The target was a DUF3224 domain-containing protein from Sphaerobolus stellatus, possibly just one domain of it: MSSTSIKGTISSDPFGSSPTARFIFVMNGKPNGTFVANNNVALTPFKSTSALFTYDEEAALGGTNAYSGTIGAGKFSVTLEDNSTLTADIVGGPADSQSISGSGNWQFALSPH

The starting design was a minibinder of 76 residues: SKEELAARLFNTLSGFSEEQLRIYLEATNIDIVAKERELANARPEDVVRIRRIQSQLADLYIEEAVVEAAIRAAEQ

Folding the sequences together gives this model.
């Protein structure tokens, strides 16, 4: 029962399709990967260069994952359905904390290792 | 339209402090550099990927310009 944390960035896409708010998390480390997510409700634009992805040996680290959590008041925190978490201090987003949910897909580098 | 989305972004950013705007701009510049690196590393024959990256960069350049405009407005 141990967890691993990997730093990364999160960016919203303000030019994405309405009403789905798209955001992208990019890992800065191993394993290299990108989580491309579509929130069920449009979100105020936000970014972070200090996101933290935390997972353990039960994590899928692949495929499609639903998530739920909160965004607002300078914070972003979601839990994926495999209990992995993605947390960040953000600029932008809602002034008050509010619930969010949606689904995303892991896109790893072509290297299987 | 892109013009409408850019105007909405500007209105949102007008509520940010100057410090928040500069952090947002820094993050946007990081995204641009990363995407420009992706384009430089793309294989020339992968036309679909190149077009996608170029489209994403165009959106990022608009975002950068909007953030810069919001910063100029805040300085007045």
């Amino acid at each position: 029962m141990s967890s691993t944390s990997i730093k990364g960035t999160i960016s919203s896409d303000p030019f994405g399709s309405s009403p789905t708010a798209r955001f992208i998390f990019v890992m800065n480390g191993k394993p290299n990967g990108t989580f491309v997510a579509n929130n069920n409700v449009a979100l105020t634009p936000f970014k972070s260069t200090s996101a933290l992805f935390t997972y353990d040996e039960e994590a899928a680290l692949g495929g499609t994952n639903a998530y739920s959590g909160t965004i607002g008041a300078g914070k972003f925190s979601v839990t994926l359905e495999d209990n992995s978490t993605l947390t960040a201090d953000i600029v932008g987003g809602p002034a008050d904390s509010q619930s969010i949910s949606g689904s995303g897909n892991w896109q790893f580098a072509l290297s299987p290792h | 339209s892109k013009e409408e989305l850019a105007a909405r972004l500007f209105n949102t950013l007008s509520g940010f402090s100057e410090e928040q705007l500069r952090i947002y701009l820094e993050a946007t510049n990081i995204d641009i550099v990363a995407k420009e690196r992706e384009l430089a590393n793309a294989r020339p024959e992968d036309v679909v990927r190149i077009r996608r990256i170029q489209s994403q960069l165009a959106d990022l350049y608009i975002e950068e310009a909007v953030v810069e405009a919001a910063i100029r407005a805040a300085e007045q």

Let's begin with the site. The binder's first and third helices met the target's loop residues Pro14 and Phe15, and the first also reached Pro45. Its second helix lay against the target's Val91 and the strand residues Phe46 and Lys47, extending toward Thr49 and Ser11. The structures here are models, and every effect on binding was calculated rather than measured. Each mutant was made from, and compared with, the best design so far, which we'll call the working design.

We start in the binder's third helix with p.Asp59Val, which was predicted to bind far worse. Aspartate had rested against the target's Phe15, and valine did too, so the contacts alone did not explain the loss. Valine branches close to the backbone, which may have suited this helical position poorly.

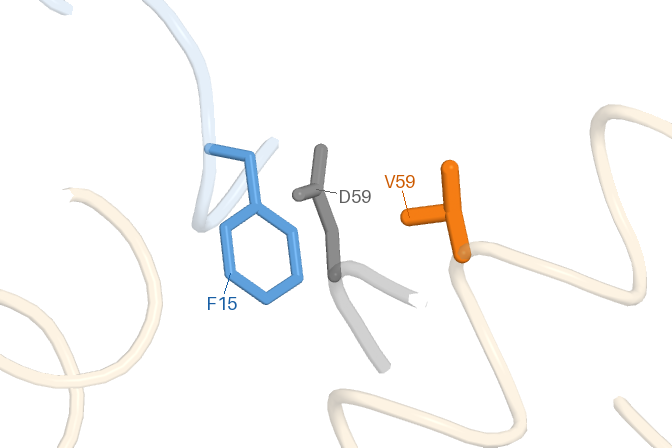
The p.Asp59Val mutation beside the target's Phe15, with the old side chain gray, the new one orange and target residues blue. Dashes in these pictures mark polar contacts in a single prediction; the text counts only contacts that most of the models share.

In the second helix, p.Tyr24Ser underperformed badly in silico. The tyrosine had spanned the target's Phe46, Lys47 and Val91, whereas the serine mutant could not be placed on the target with confidence. Presumably so small a side chain could not replace the ring's broad packing surface.

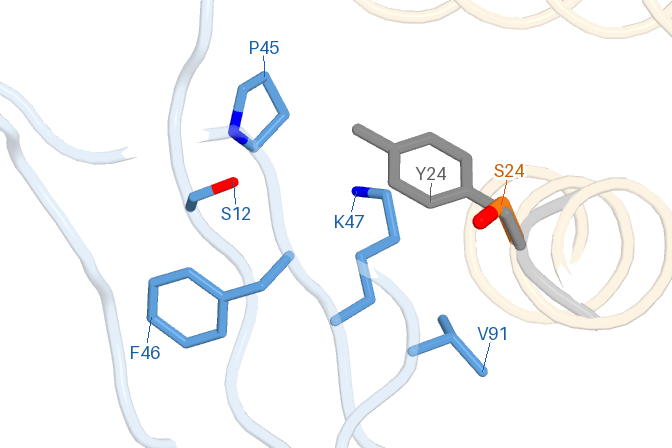
The p.Tyr24Ser mutant, overlaid on the earlier pose, near the target's Phe46, Lys47 and Val91.

One helical turn away, p.Gln20Leu gave a predicted loss. The glutamine had only grazed the target's Val91, and leucine settled against it. Pairing two nonpolar side chains sounds attractive, and the contacts offered no clear reason why it fell short.

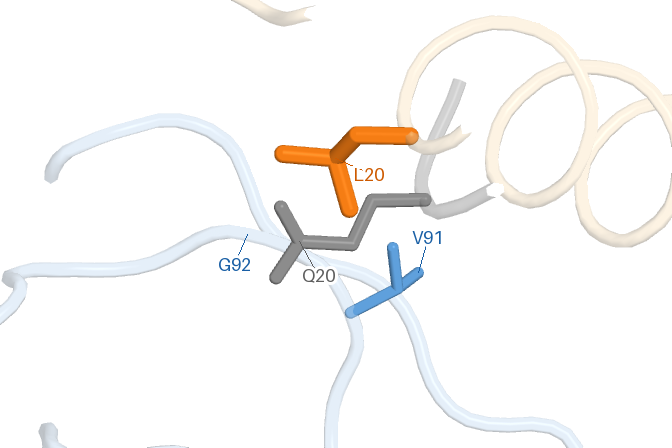
The p.Gln20Leu mutation beside the target's Val91 and Gly92.

With p.Tyr24Glu, the modelled interface deteriorated sharply. You might imagine a carboxylate pairing with the target's Lys47, but no reliable binding pose emerged. Glutamate apparently could not make up for the ring's packing on Phe46, Lys47 and Val91.

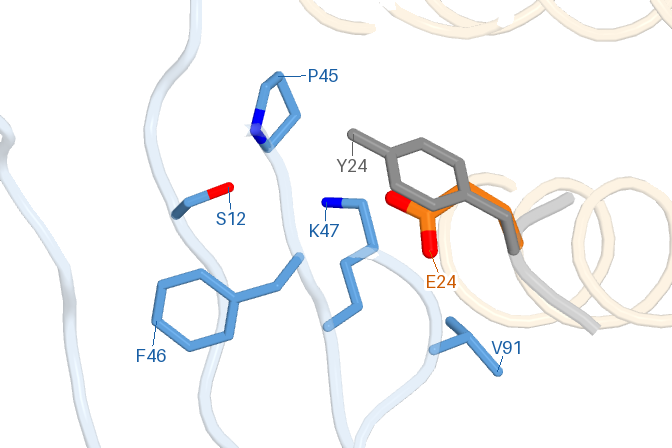
The p.Tyr24Glu mutant, superposed on the earlier pose, near the target's Phe46, Lys47 and Val91.

The opposite charge, p.Tyr24Arg, was also predicted to bind far worse, and again the pose was uncertain. Since a small polar residue and both charges had now fared poorly, the likely common cause was removal of the aromatic ring from this largely nonpolar patch.

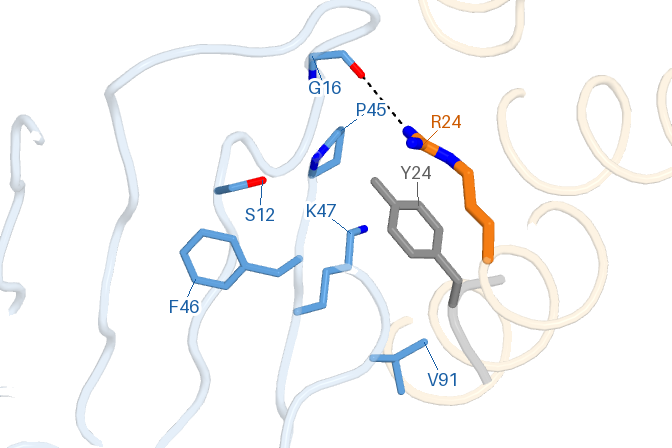
The p.Tyr24Arg mutation near the target's Pro45, Phe46, Lys47 and Val91.

Over in the first helix, p.Leu5Tyr was predicted to destabilize the complex greatly. Leucine and tyrosine both lay against the target's Phe15, so no partner was lost. The larger, stiffer ring may simply have been hard to accommodate there.

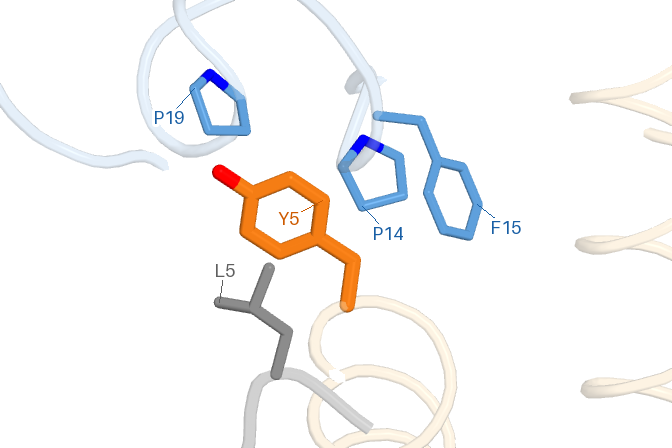
The p.Leu5Tyr mutation with the target's Pro14, Phe15 and Pro19.

Back in the third helix, p.Asp59Pro underperformed in silico. Proline kept the aspartate's contact with the target's Phe15, but it lacks the backbone NH that a helix uses for hydrogen bonding. Both proline and valine also removed a negative charge, so either helix geometry or lost polarity could have been responsible.

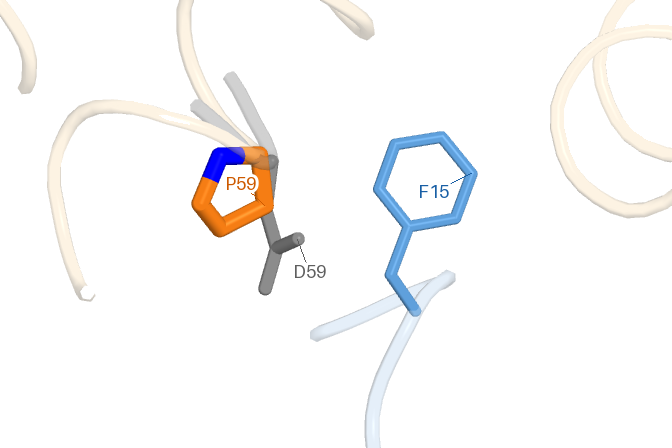
The p.Asp59Pro mutation next to the target's Phe15.

The mutation p.Ala6Leu left predicted binding about the same. In the first helix, alanine had only brushed the target's Phe15, while leucine packed against it, as did the binder's Lys2. With that ring already well surrounded, further contact seemed to add little. The starting sequence remained the working design.

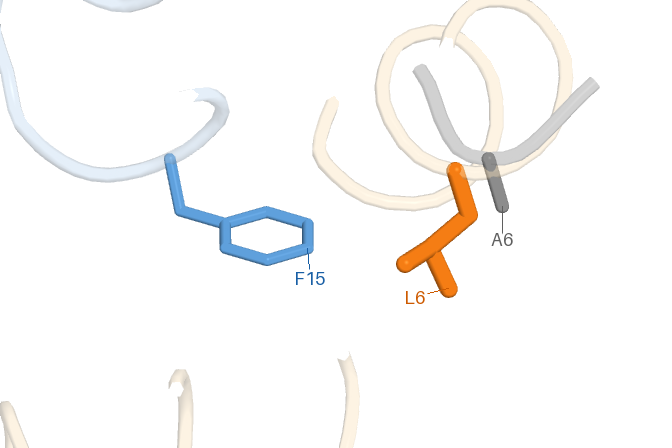
The p.Ala6Leu mutation next to the target's Phe15.

In the second helix, p.Asp31Lys brought a large predicted loss. Aspartate had hydrogen-bonded to the target's Ser11, whereas lysine merely skimmed Ser11, Ser12 and Ile24, and the binder shifted on the target. A positive charge near the target's Lys47 may have been unwelcome.

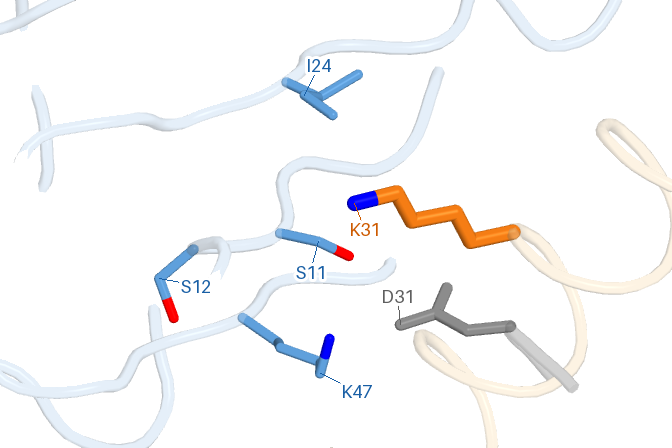
The p.Asp31Lys mutation among the target's Ser11, Ser12, Ile24 and Lys47.

Next door, p.Ile30Val was predicted to bind better. Isoleucine had leaned on the target's Thr49, while valine, shorter by one carbon, gave that up and lightly touched Thr9. The contacts did not account for the gain, though less bulk perhaps let the helix sit more comfortably. This mutant became the working design.

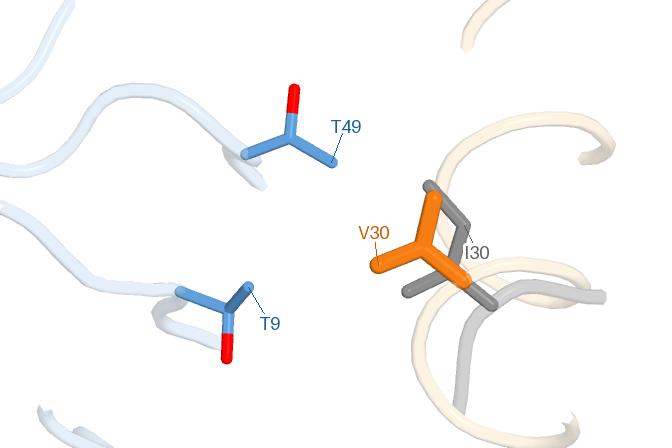
The p.Ile30Val mutation with the target's Thr9 and Thr49.

On that background, p.Leu5Ala made no appreciable difference in silico. Alanine still reached the target's Phe15, as leucine had, although the binder's Leu9 lost touch with that ring. The full leucine side chain therefore seemed dispensable, but the working design kept it.

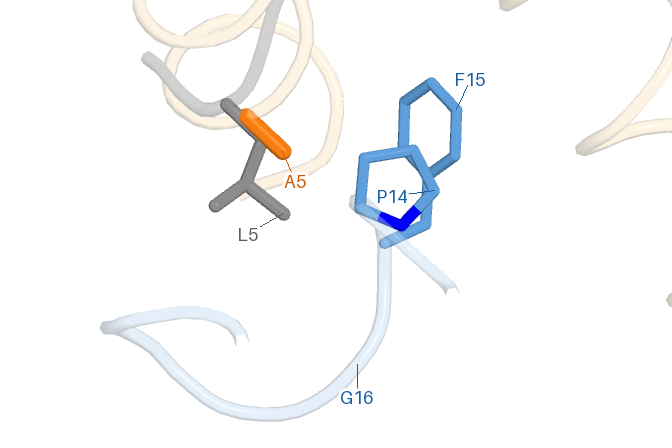
The p.Leu5Ala mutation beside the target's Pro14, Phe15 and Gly16.

At the same position, p.Leu5Trp was predicted to bind far worse. Tryptophan retained leucine's contact with the target's Phe15, packed against Pro14 and even hydrogen-bonded to its backbone. Meanwhile, the binder's Leu9 and Ile62 both came away from Phe15. Taken with tyrosine and alanine, this suggested that position 5 tolerated shrinking but had little room for a large ring.

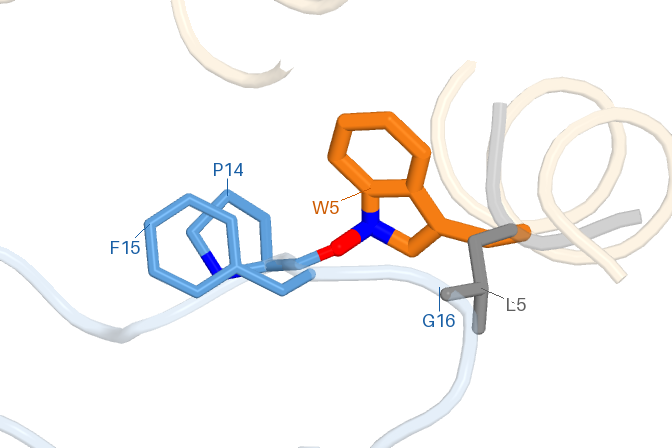
The p.Leu5Trp mutation beside the target's Pro14, Phe15 and Gly16.

The modelled interface deteriorated greatly with p.Glu63Ile, in the third helix. Glutamate had done two jobs, packing against the target's Pro14 and Phe15 and forming a salt bridge with Lys47. Isoleucine did only the packing. The binder's Lys2 also replaced Leu9 against Phe15, but the missing charge pair was the likeliest cause.

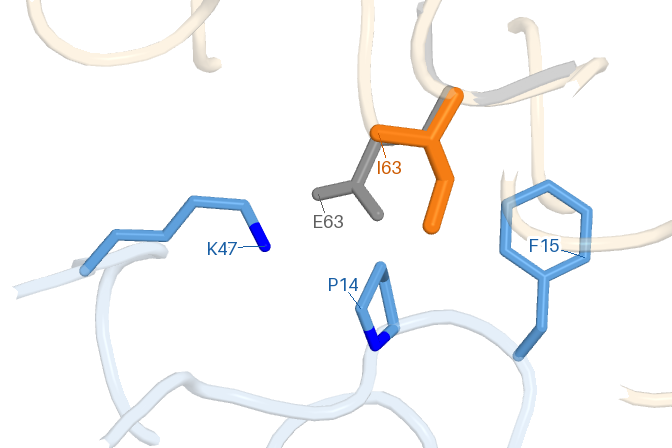
The p.Glu63Ile mutation with the target's Pro14, Phe15 and Lys47.

Returning to the second helix, p.Asp31Leu outperformed the working design in silico. In that design, aspartate had both a hydrogen bond to the target's Ser11 and a salt bridge with Lys47. Leucine traded these for packing on the target's Ile24. Burying nonpolar surface was probably worth more here, and the earlier lysine result may have reflected its charge more than the loss of aspartate. Leu31 joined Val30 in the working design.

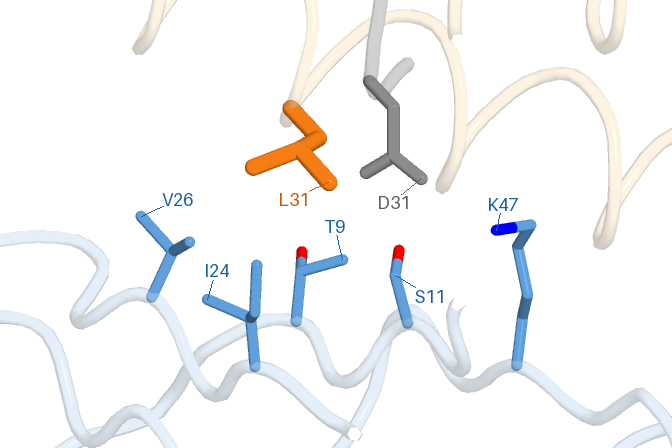
The p.Asp31Leu mutation with the target's Ser11, Ile24, Val26 and Lys47.

A turn earlier in that helix, p.Ala27Val produced a large predicted loss. Alanine had sat against the target's Lys47. Valine reached Ser48 and Thr49 as well, and the binder's Leu31 picked up Ser11. The added contacts may have signalled crowding, with the branched side chain wedged where the helix ran close to the strand.

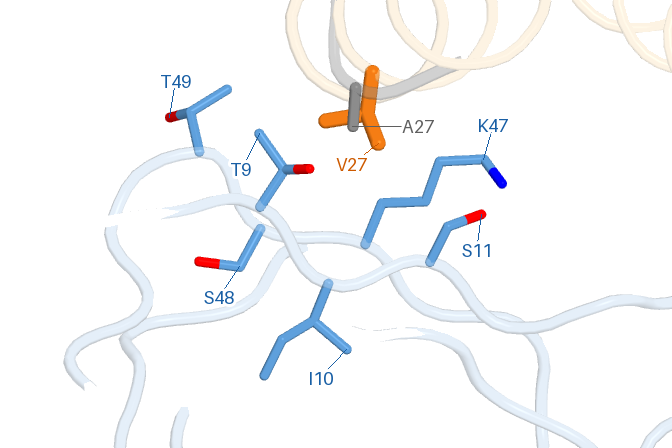
The p.Ala27Val mutation near the target's Lys47, Ser48 and Thr49.

With p.Tyr24Trp, predicted binding held roughly level. Tryptophan covered the same target residues as tyrosine did in the working design: Pro45, Phe46, Lys47 and Val91. Elsewhere, the binder's Ile23 gained the target's Thr49 and its Val30 gained Val26, while its Leu9 let go of Pro45. This supported the idea that a broad aromatic face was what mattered. Tyrosine stayed.

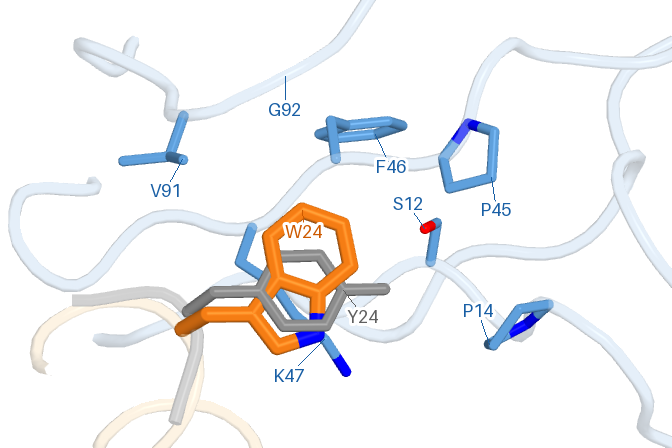
The p.Tyr24Trp mutation against the target's Pro45, Phe46, Lys47 and Val91.

The mutation p.Leu31Met performed about as well as the working design in silico. Where leucine rested on the target's Ile24, flexible methionine spread over Thr9, Ile10, Ser11 and Val26 too. Either nonpolar side chain appeared to serve, and since the wider reach brought no predicted advantage, leucine was retained.

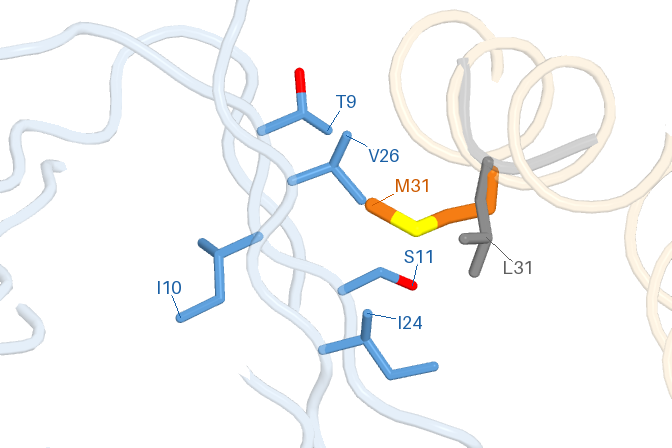
The p.Leu31Met mutation over the target's Thr9, Ile10, Ser11, Ile24 and Val26.

In the third helix, p.Arg49Tyr left the modelled interface about as good as before. Arginine had only glanced off His113 at the target's C terminus, and tyrosine found no consistent partner. This position seemed too peripheral to matter much, and the mutation was not kept.

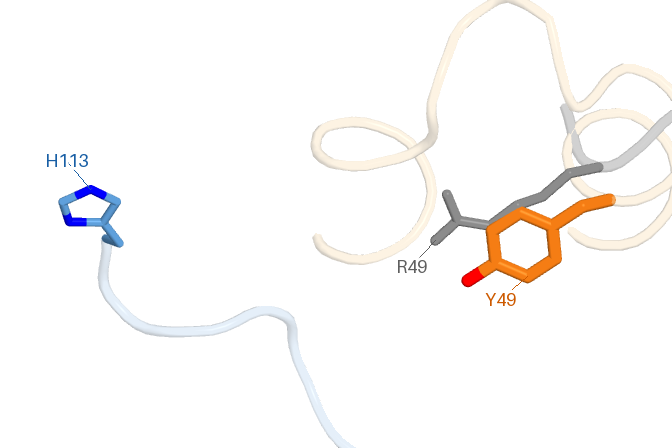
The p.Arg49Tyr mutation with the target's His113.

In the second helix, p.Glu26Leu gave neither a clear predicted gain nor a loss. Glutamate and leucine both packed against the target's Thr49, suggesting that this contact did not depend on charge. The working design was unchanged.

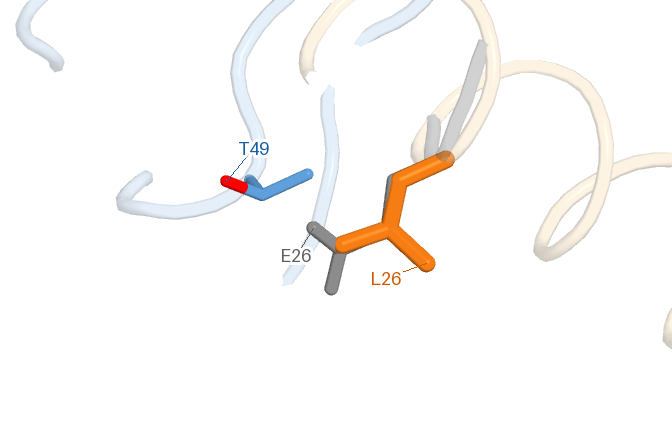
The p.Glu26Leu mutation beside the target's Thr49.

That left p.Ile30Val+p.Asp31Leu as the best design overall, with a confidently modelled interface and far better predicted binding than the start.

Its sequence was: SKEELAARLFNTLSGFSEEQLRIYLEATNVLIVAKERELANARPEDVVRIRRIQSQLADLYIEEAVVEAAIRAAEQ

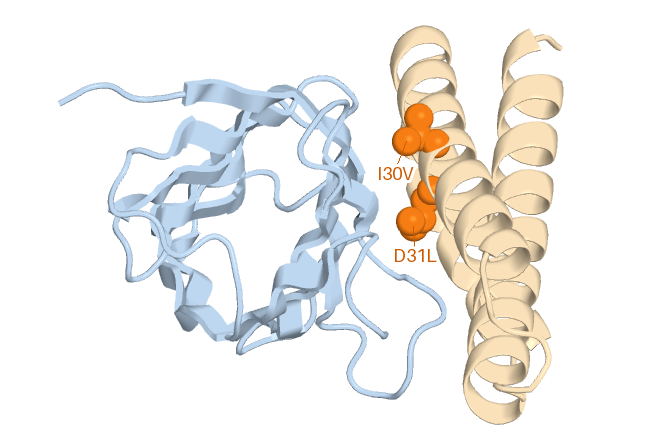
The final complex, with the target pale blue, the binder pale orange and the mutated side chains, Val30 and Leu31, as orange spheres.

So what did this target want from a binder? The predictions favored a large aromatic residue, tyrosine or tryptophan, at binder position 24, lying across the target's Pro45, Phe46, Lys47 and Val91. They favored glutamate at 63, paired with Lys47, and aspartate over valine or proline at 59. The target's Phe15 was enclosed by the binder's Leu5, Ala6, Leu9, Asp59, Ile62 and Glu63, with either leucine or alanine acceptable at 5 and 6.

Along the second helix, the predictions preferred glutamine to leucine at 20, a small alanine at 27, valine to isoleucine at 30, and leucine or methionine at 31 to meet the target's Ile24. Positions 26 and 49 were indifferent to the replacements tried. The changes to avoid were large rings at 5, branching at 27, lysine at 31, small or charged residues at 24, and losing the salt bridge from 63. In these models, matching each side chain's size and chemistry to its place mattered more than touching more of the target.